# Reading a nanobody interface, edit by edit

The target is a transmembrane protein, or possibly one domain of it: MPDTSCNPLDILDFWWTAGPQSWFKRDPHFDAIIRDRFSGCMEAALSGRLDAWADTPHGALALLLLLDQFPRNVFRDDARAFAGDARAQAIAAKAVDAGFDRAFPKDGRTFFYLPFEHAEDMAQQERAVDLFRRLGDQTYYHYALVHMDVIRRFGRFPHRNAVLGRASTAAEKAYLDDGGFGA

The starting binder is a 124-residue nanobody: QVQLVESGGGLVQAGGSLTLSCVASGRTRSIHATGWFRQAPGKEREFVAAIFRFTGLTNYADSVKGRFTISRDDAKNTVYLQMNSLKPEETAVYYCAANLGGYLLDDPDWYDYWGQGTQVTVSS

Structure prediction before any mutation:
Amino acid sequence: MPDTSCNPLDILDFWWTAGPQSWFKRDPHFDAIIRDRFSGCMEAALSGRLDAWADTPHGALALLLLLDQFPRNVFRDDARAFAGDARAQAIAAKAVDAGFDRAFPKDGRTFFYLPFEHAEDMAQQERAVDLFRRLGDQTYYHYALVHMDVIRRFGRFPHRNAVLGRASTAAEKAYLDDGGFGA
Amino acid sequence: QVQLVESGGGLVQAGGSLTLSCVASGRTRSIHATGWFRQAPGKEREFVAAIFRFTGLTNYADSVKGRFTISRDDAKNTVYLQMNSLKPEETAVYYCAANLGGYLLDDPDWYDYWGQGTQVTVSS
């Protein structure tokens, strides 16, 4: 049974073993491994069946990976990449408020903060920027600033418009045509 | 396409200083970050420093922190590497590279365009 084999530690071990070299790279081989091993767990997370994992720091981190990261690997150029975002944002807010991110070194903390960075909401973007500024990693902070700038300009991510069936405004089209974020 | 041309290499005594320049041409607005790498004979290409074009935020290899400074002049499409307190083991060919998007600025696989390199020789 896929949901009886779902274990936070297996997900964390996989993700940490893969490391930063794999995390943010478009790599069909890595994506296939996630699909083959964790599609059942990802579906369970998306349906809310793993929400109790959010009660512990390790469970919350694993759940956030299943909701925020794995769909982006498995569903490239597909609206389903974003299906877990609202749930991930709520779980991340509670986890950070409870201090769960501080149970981990800097690389683990990142994944508590990325759901805010992925939100089409200025308040969550401001939260992401502040958290990544305090984290002290210049690359993560750079990307937080880039994401917030897009939401400041448009209130949403124009690069998602096509897959979400949203008509782009003239300003959004110009931004994407000029090599804007996600173009 | 993006073209990168390094300059400023040469021979210097240990403890001395050099400034490297990297001039970008072509579709320079597509550049997300510019990095410096180095390769000594018989060794793998090693990350030195990088700078993001949009924010100006920087990353440095631990071995060069406090001695090297990366900076930019966007009007000239030029990135500089100021190298102070040079050591003989820093003798290498130094390469400028352009990243068009990606998180890991210290990984050469994330860089799409490379210069031809400039030789830096640090004598003892």

The site is mostly helical. It includes the target's stretch from Gln138 to Val146, with Pro20, Gln21, Phe24, Glu117 and Asp178 nearby. Numbering runs sequentially along each chain and follows no antibody scheme.

All structures and binding effects here are model predictions, and none is an experimental result. Each variant is compared with the parent sequence, the best design up to that point.

## The CDR2 loop and CDR3 position 103

Thr55Val, in the binder's CDR2, scores below the parent sequence. Threonine hydrogen-bonds to target His142 and rests against both His142 and Leu145. Valine has nearly the same shape but no hydroxyl, and keeps only Leu145. The binder's His32 also loses its hydrogen bond to target Tyr143, among other shifts. New contacts from binder Arg29 and Thr58 apparently do not compensate.

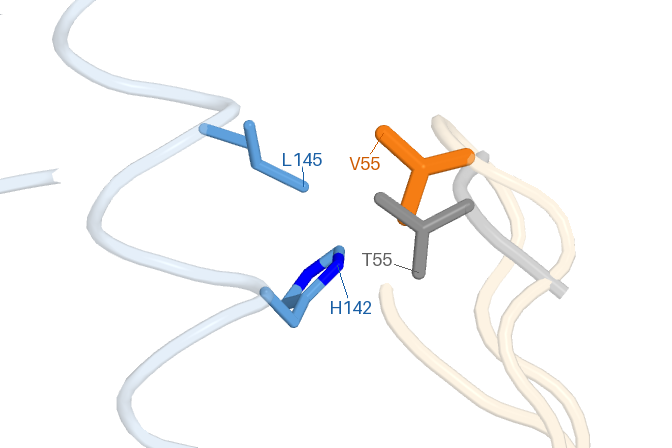
Thr55Val beside target His142 and Leu145, with the old side chain gray, the new one orange and target residues blue. Throughout, dashed lines are the polar contacts of just the one model drawn; the text counts only contacts that most of the models share.

With Tyr103His, in CDR3, predicted affinity is about the same. The tyrosine lies against target Phe24 and Tyr143 and hydrogen-bonds to Glu117. Histidine gives up that bond but keeps both aromatic neighbours and adds target Thr139 and Tyr140. A smaller polar ring seems an adequate substitute.

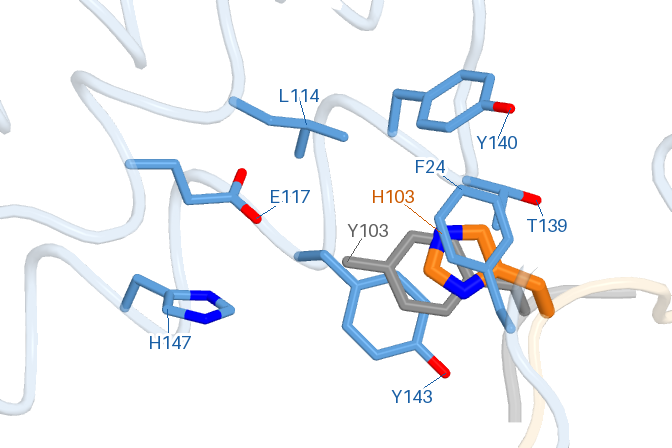
Tyr103His among target Phe24, Glu117, Thr139, Tyr140 and Tyr143.

Tyr103Lys scores far below the parent sequence. The model no longer places the binder reliably, so there are no new contacts to read. Lysine could in principle pair with target Glu117, but a flexible, charged chain is probably a poor replacement for a ring between aromatic residues.

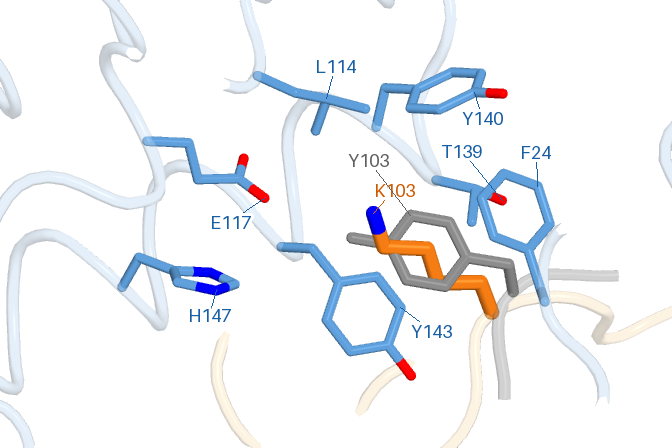
Tyr103Lys with target Phe24, Glu117, Tyr140 and Tyr143.

Back in CDR2, Thr58Ile leaves the modelled interaction essentially unchanged. Both side chains only graze target Gln138, so exchanging a hydroxyl for more hydrocarbon has little to act on.

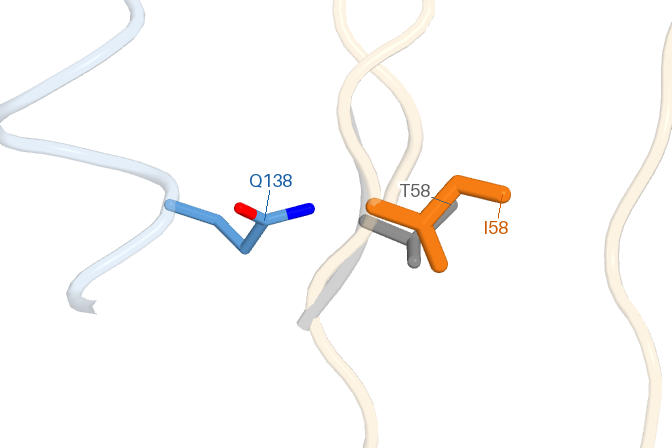
Thr58Ile next to target Gln138.

One position earlier, Leu57Lys has a large negative predicted effect. Leucine nestles against target Gln138, Tyr141 and His142, whereas the lysine variant has no dependable docking position. A plausible reading is that this surface suits leucine's branched, nonpolar end and offers a positive charge no partner.

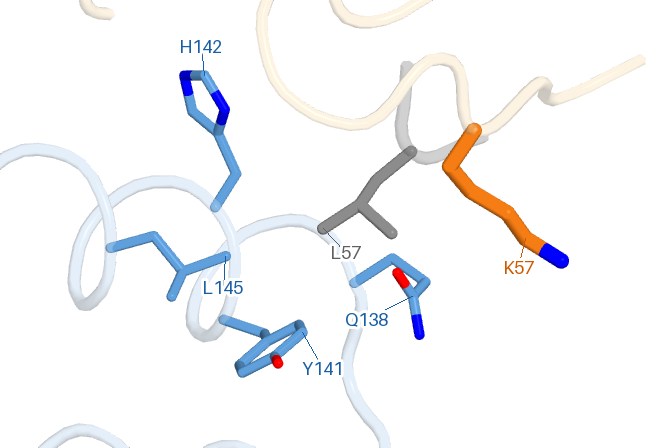
Leu57Lys with target Gln138, Tyr141, His142 and Leu145.

## Along CDR3 and back to position 57

Asp109Asn, in CDR3, scores level with the parent sequence. Neither residue stays in contact with the target, which fits the indifference to removing this negative charge.

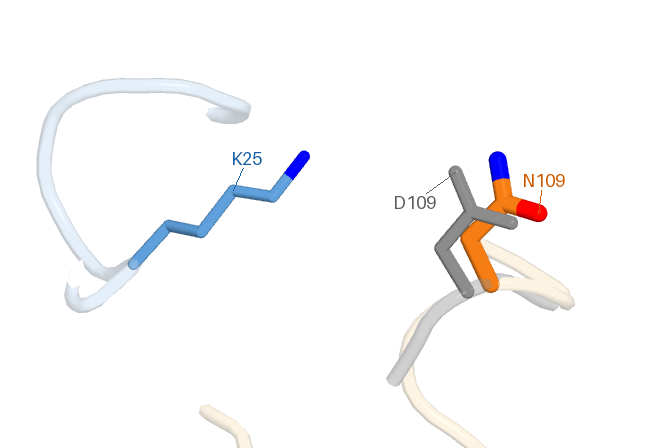
Asp109Asn with target Lys25.

With Tyr103Leu, the modelled interaction gets weaker. Leucine still reaches target Phe24 and Tyr143 and adds Thr139, but cannot hydrogen-bond to Glu117. Binder His32 loses its hydrogen bond to Tyr143 and its close fit against His142 and Tyr143, although binder Gly101 and Arg29 gain contacts. Since histidine does without the Glu117 bond at no evident cost, the missing polar ring is the likelier explanation.

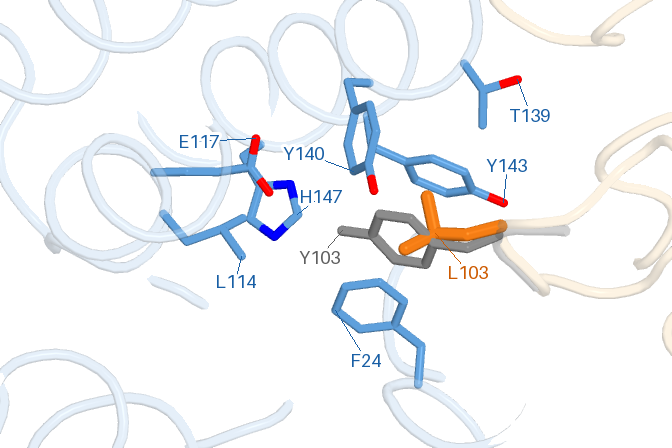
Tyr103Leu among target Phe24, Glu117, Thr139 and Tyr143.

The next variant combines Leu57Ile in CDR2 with Leu104Asn in CDR3, and predicted affinity is much lower. In the parent sequence, Leu57 covers target Gln138, Tyr141 and His142, while Leu104 sits on Pro20 and Gln21. The variant yields no trustworthy arrangement. Isoleucine moves a branch toward the backbone and asparagine makes a nonpolar contact polar, so either or both could be responsible.

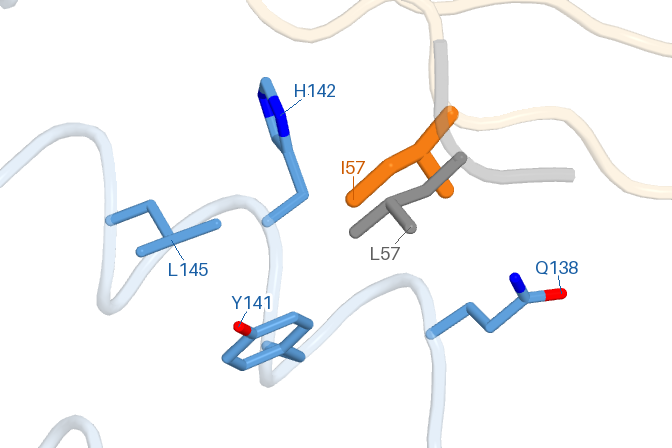
Leu57Ile with target Gln138, Tyr141, His142 and Leu145.

## CDR1 and the surface around target Tyr143

His32Asp, in CDR1, scores far above the parent sequence and takes its place. Histidine hydrogen-bonds to target His142 and Tyr143 and presses against both. Aspartate keeps both bonds but lies closely against Tyr143 alone. The contacts by themselves do not explain so large a gain. A compact carboxylate may simply be a better acceptor for these two side chains.

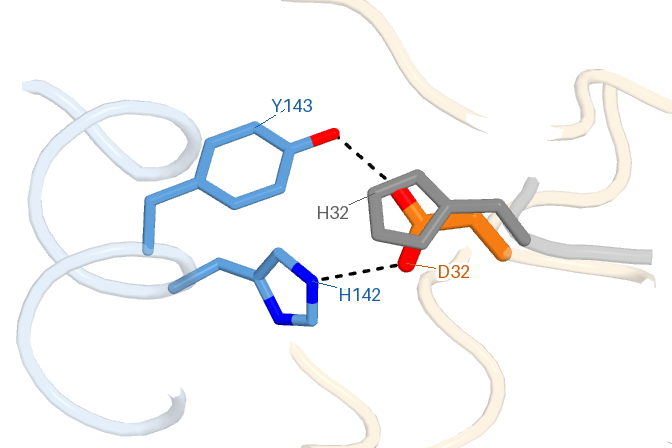
His32Asp facing target His142 and Tyr143.

Gly101Pro together with Tyr103Phe, both in CDR3, has a negative predicted effect. Position 101 only brushes target Tyr143 as either residue. In the current parent sequence, Tyr103 lies against target Phe24, Thr139, Tyr140 and Tyr143, and phenylalanine keeps all of them. Proline's restricted backbone or the lost hydroxyl could matter, but the contacts do not settle which.

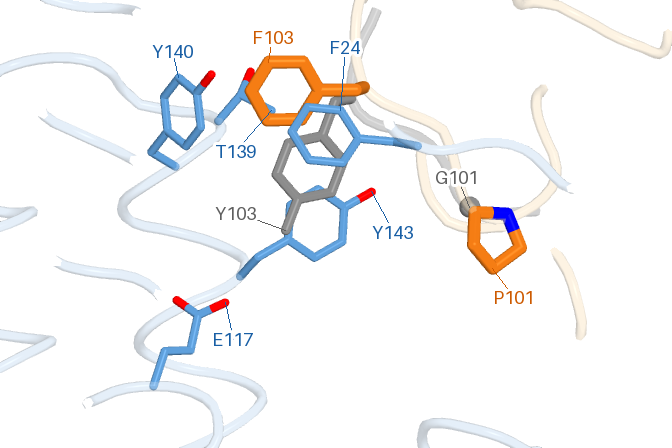
Gly101Pro and Tyr103Phe with target Phe24, Glu117, Thr139, Tyr140 and Tyr143.

With Phe54Leu in CDR2 and Trp110Glu in CDR3, predicted affinity is higher, and both edits carry forward. Phenylalanine rests on target Val146 and Asp149, while leucine merely skims His142. Tryptophan leans on target Lys25, which glutamate hardly reaches. Less contact does not explain a gain. Glutamate may benefit from the nearby positive charge, but no salt bridge appears, and neither edit is tested alone.

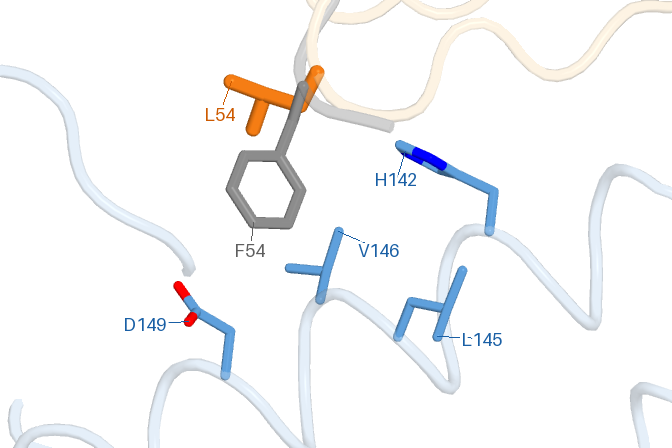
Phe54Leu with target His142, Leu145, Val146 and Asp149.

Pairing Asp32Thr with Tyr103Ser makes the modelled interaction much weaker. The edits remove the carboxylate that bonds to target His142 and Tyr143, along with the ring that sits among Phe24, Thr139, Tyr140 and Tyr143. The binder's placement becomes uncertain. Losing support on Tyr143 from both loops is a plausible cause, though the edits' shares cannot be separated.

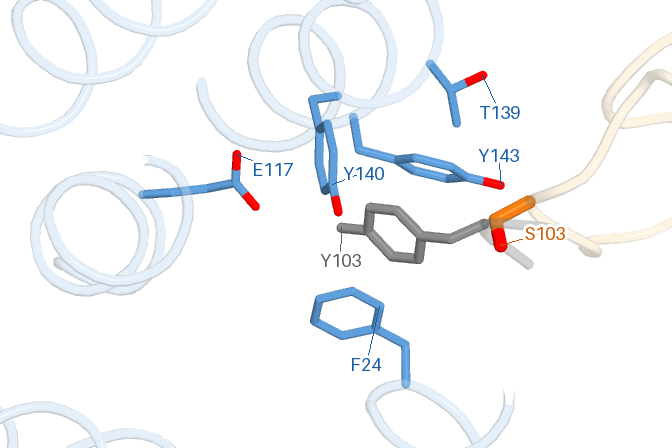
Tyr103Ser with target Phe24, Glu117, Thr139, Tyr140 and Tyr143.

## CDR3 away from the target, and the His142 contact

Asp107Tyr, in CDR3, is neutral in the prediction. Neither the acid nor the much larger ring makes a lasting target contact, so the added aromatic surface appears to go unused.

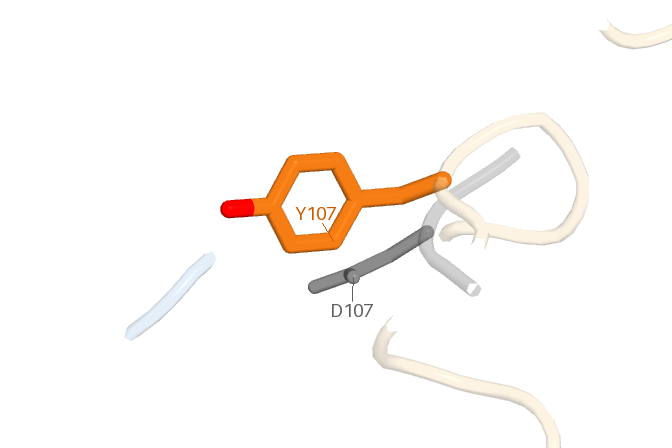
Asp107Tyr, with no target residue close enough to draw.

For Leu100Lys, also in CDR3, the predicted effect is positive, and the variant becomes the parent sequence. Neither residue touches the target consistently, so contacts offer no explanation. An effect on loop shape or longer-range electrostatics is possible.

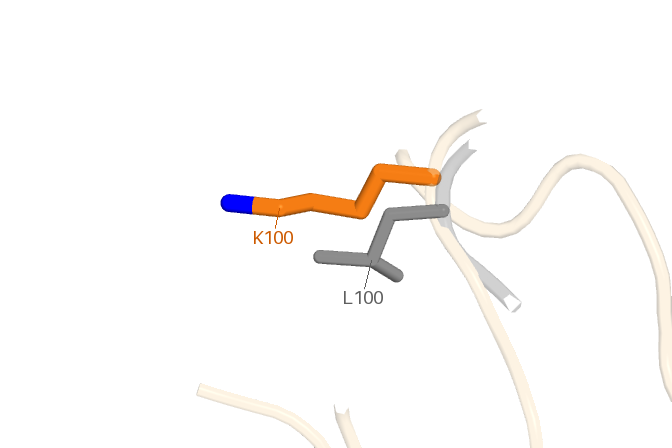
Leu100Lys, with no target residue near enough to show.

Thr55Gln combined with Tyr103Phe scores far below the parent sequence. Phenylalanine again preserves the ring's contacts with target Phe24, Thr139, Tyr140 and Tyr143. Glutamine, like valine earlier, keeps target Leu145 but loses His142, hydrogen bond included. Elsewhere, binder Asp32 no longer sits closely against Tyr143, and binder Asn59 loses its hydrogen bond to target Thr139. The longer side chain may unsettle CDR2, but phenylalanine could also contribute.

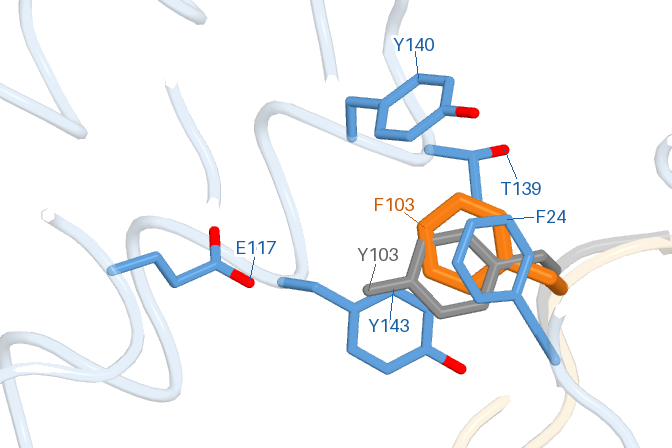
Tyr103Phe with target Phe24, Glu117, Thr139, Tyr140 and Tyr143.

## The resulting complex

The best design carries His32Asp, Phe54Leu, Leu100Lys and Trp110Glu. Its predicted affinity is far higher than that of the starting binder, and its interface is modelled with confidence.

Its sequence is: QVQLVESGGGLVQAGGSLTLSCVASGRTRSIDATGWFRQAPGKEREFVAAIFRLTGLTNYADSVKGRFTISRDDAKNTVYLQMNSLKPEETAVYYCAANKGGYLLDDPDEYDYWGQGTQVTVSS

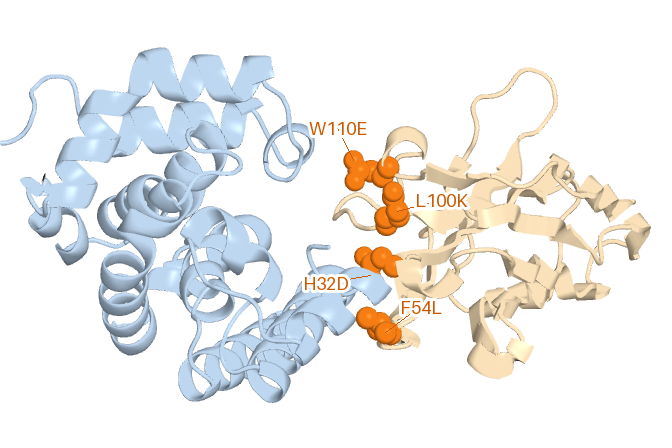
The whole final complex, with the target pale blue, the binder pale orange and side chains that differ from the start as orange spheres.

## What this target wants from a binder

The predictions favor a binder organized around target His142 and Tyr143. Aspartate at binder position 32 hydrogen-bonds to both and gives the clearest gain from a single edit. Threonine at 55 offers His142 a short hydroxyl-bearing partner, and the backbone of binder Gly102 bonds to Tyr143.

At binder position 103, the model prefers a polar aromatic ring, tyrosine or histidine, against target Phe24, Thr139, Tyr140 and Tyr143. At 57, it favors leucine against target Gln138, Tyr141 and His142.

Other binder contacts persist without being tested individually. Arg29 forms a salt bridge with target Asp178, Phe52 rests on Thr139 and His142, Asn59 bonds to Thr139, and Leu104 covers Pro20 and Gln21.

There is more freedom at the margins. Binder positions 58, 107 and 109 tolerate the edits tried, while Lys100 and the Leu54 and Glu110 pair are favored for reasons the contacts leave open. The predictions argue against lysine at 57 or 103, against giving up the ring at 103, and against side chains at 55 that lose the hydrogen bond to target His142.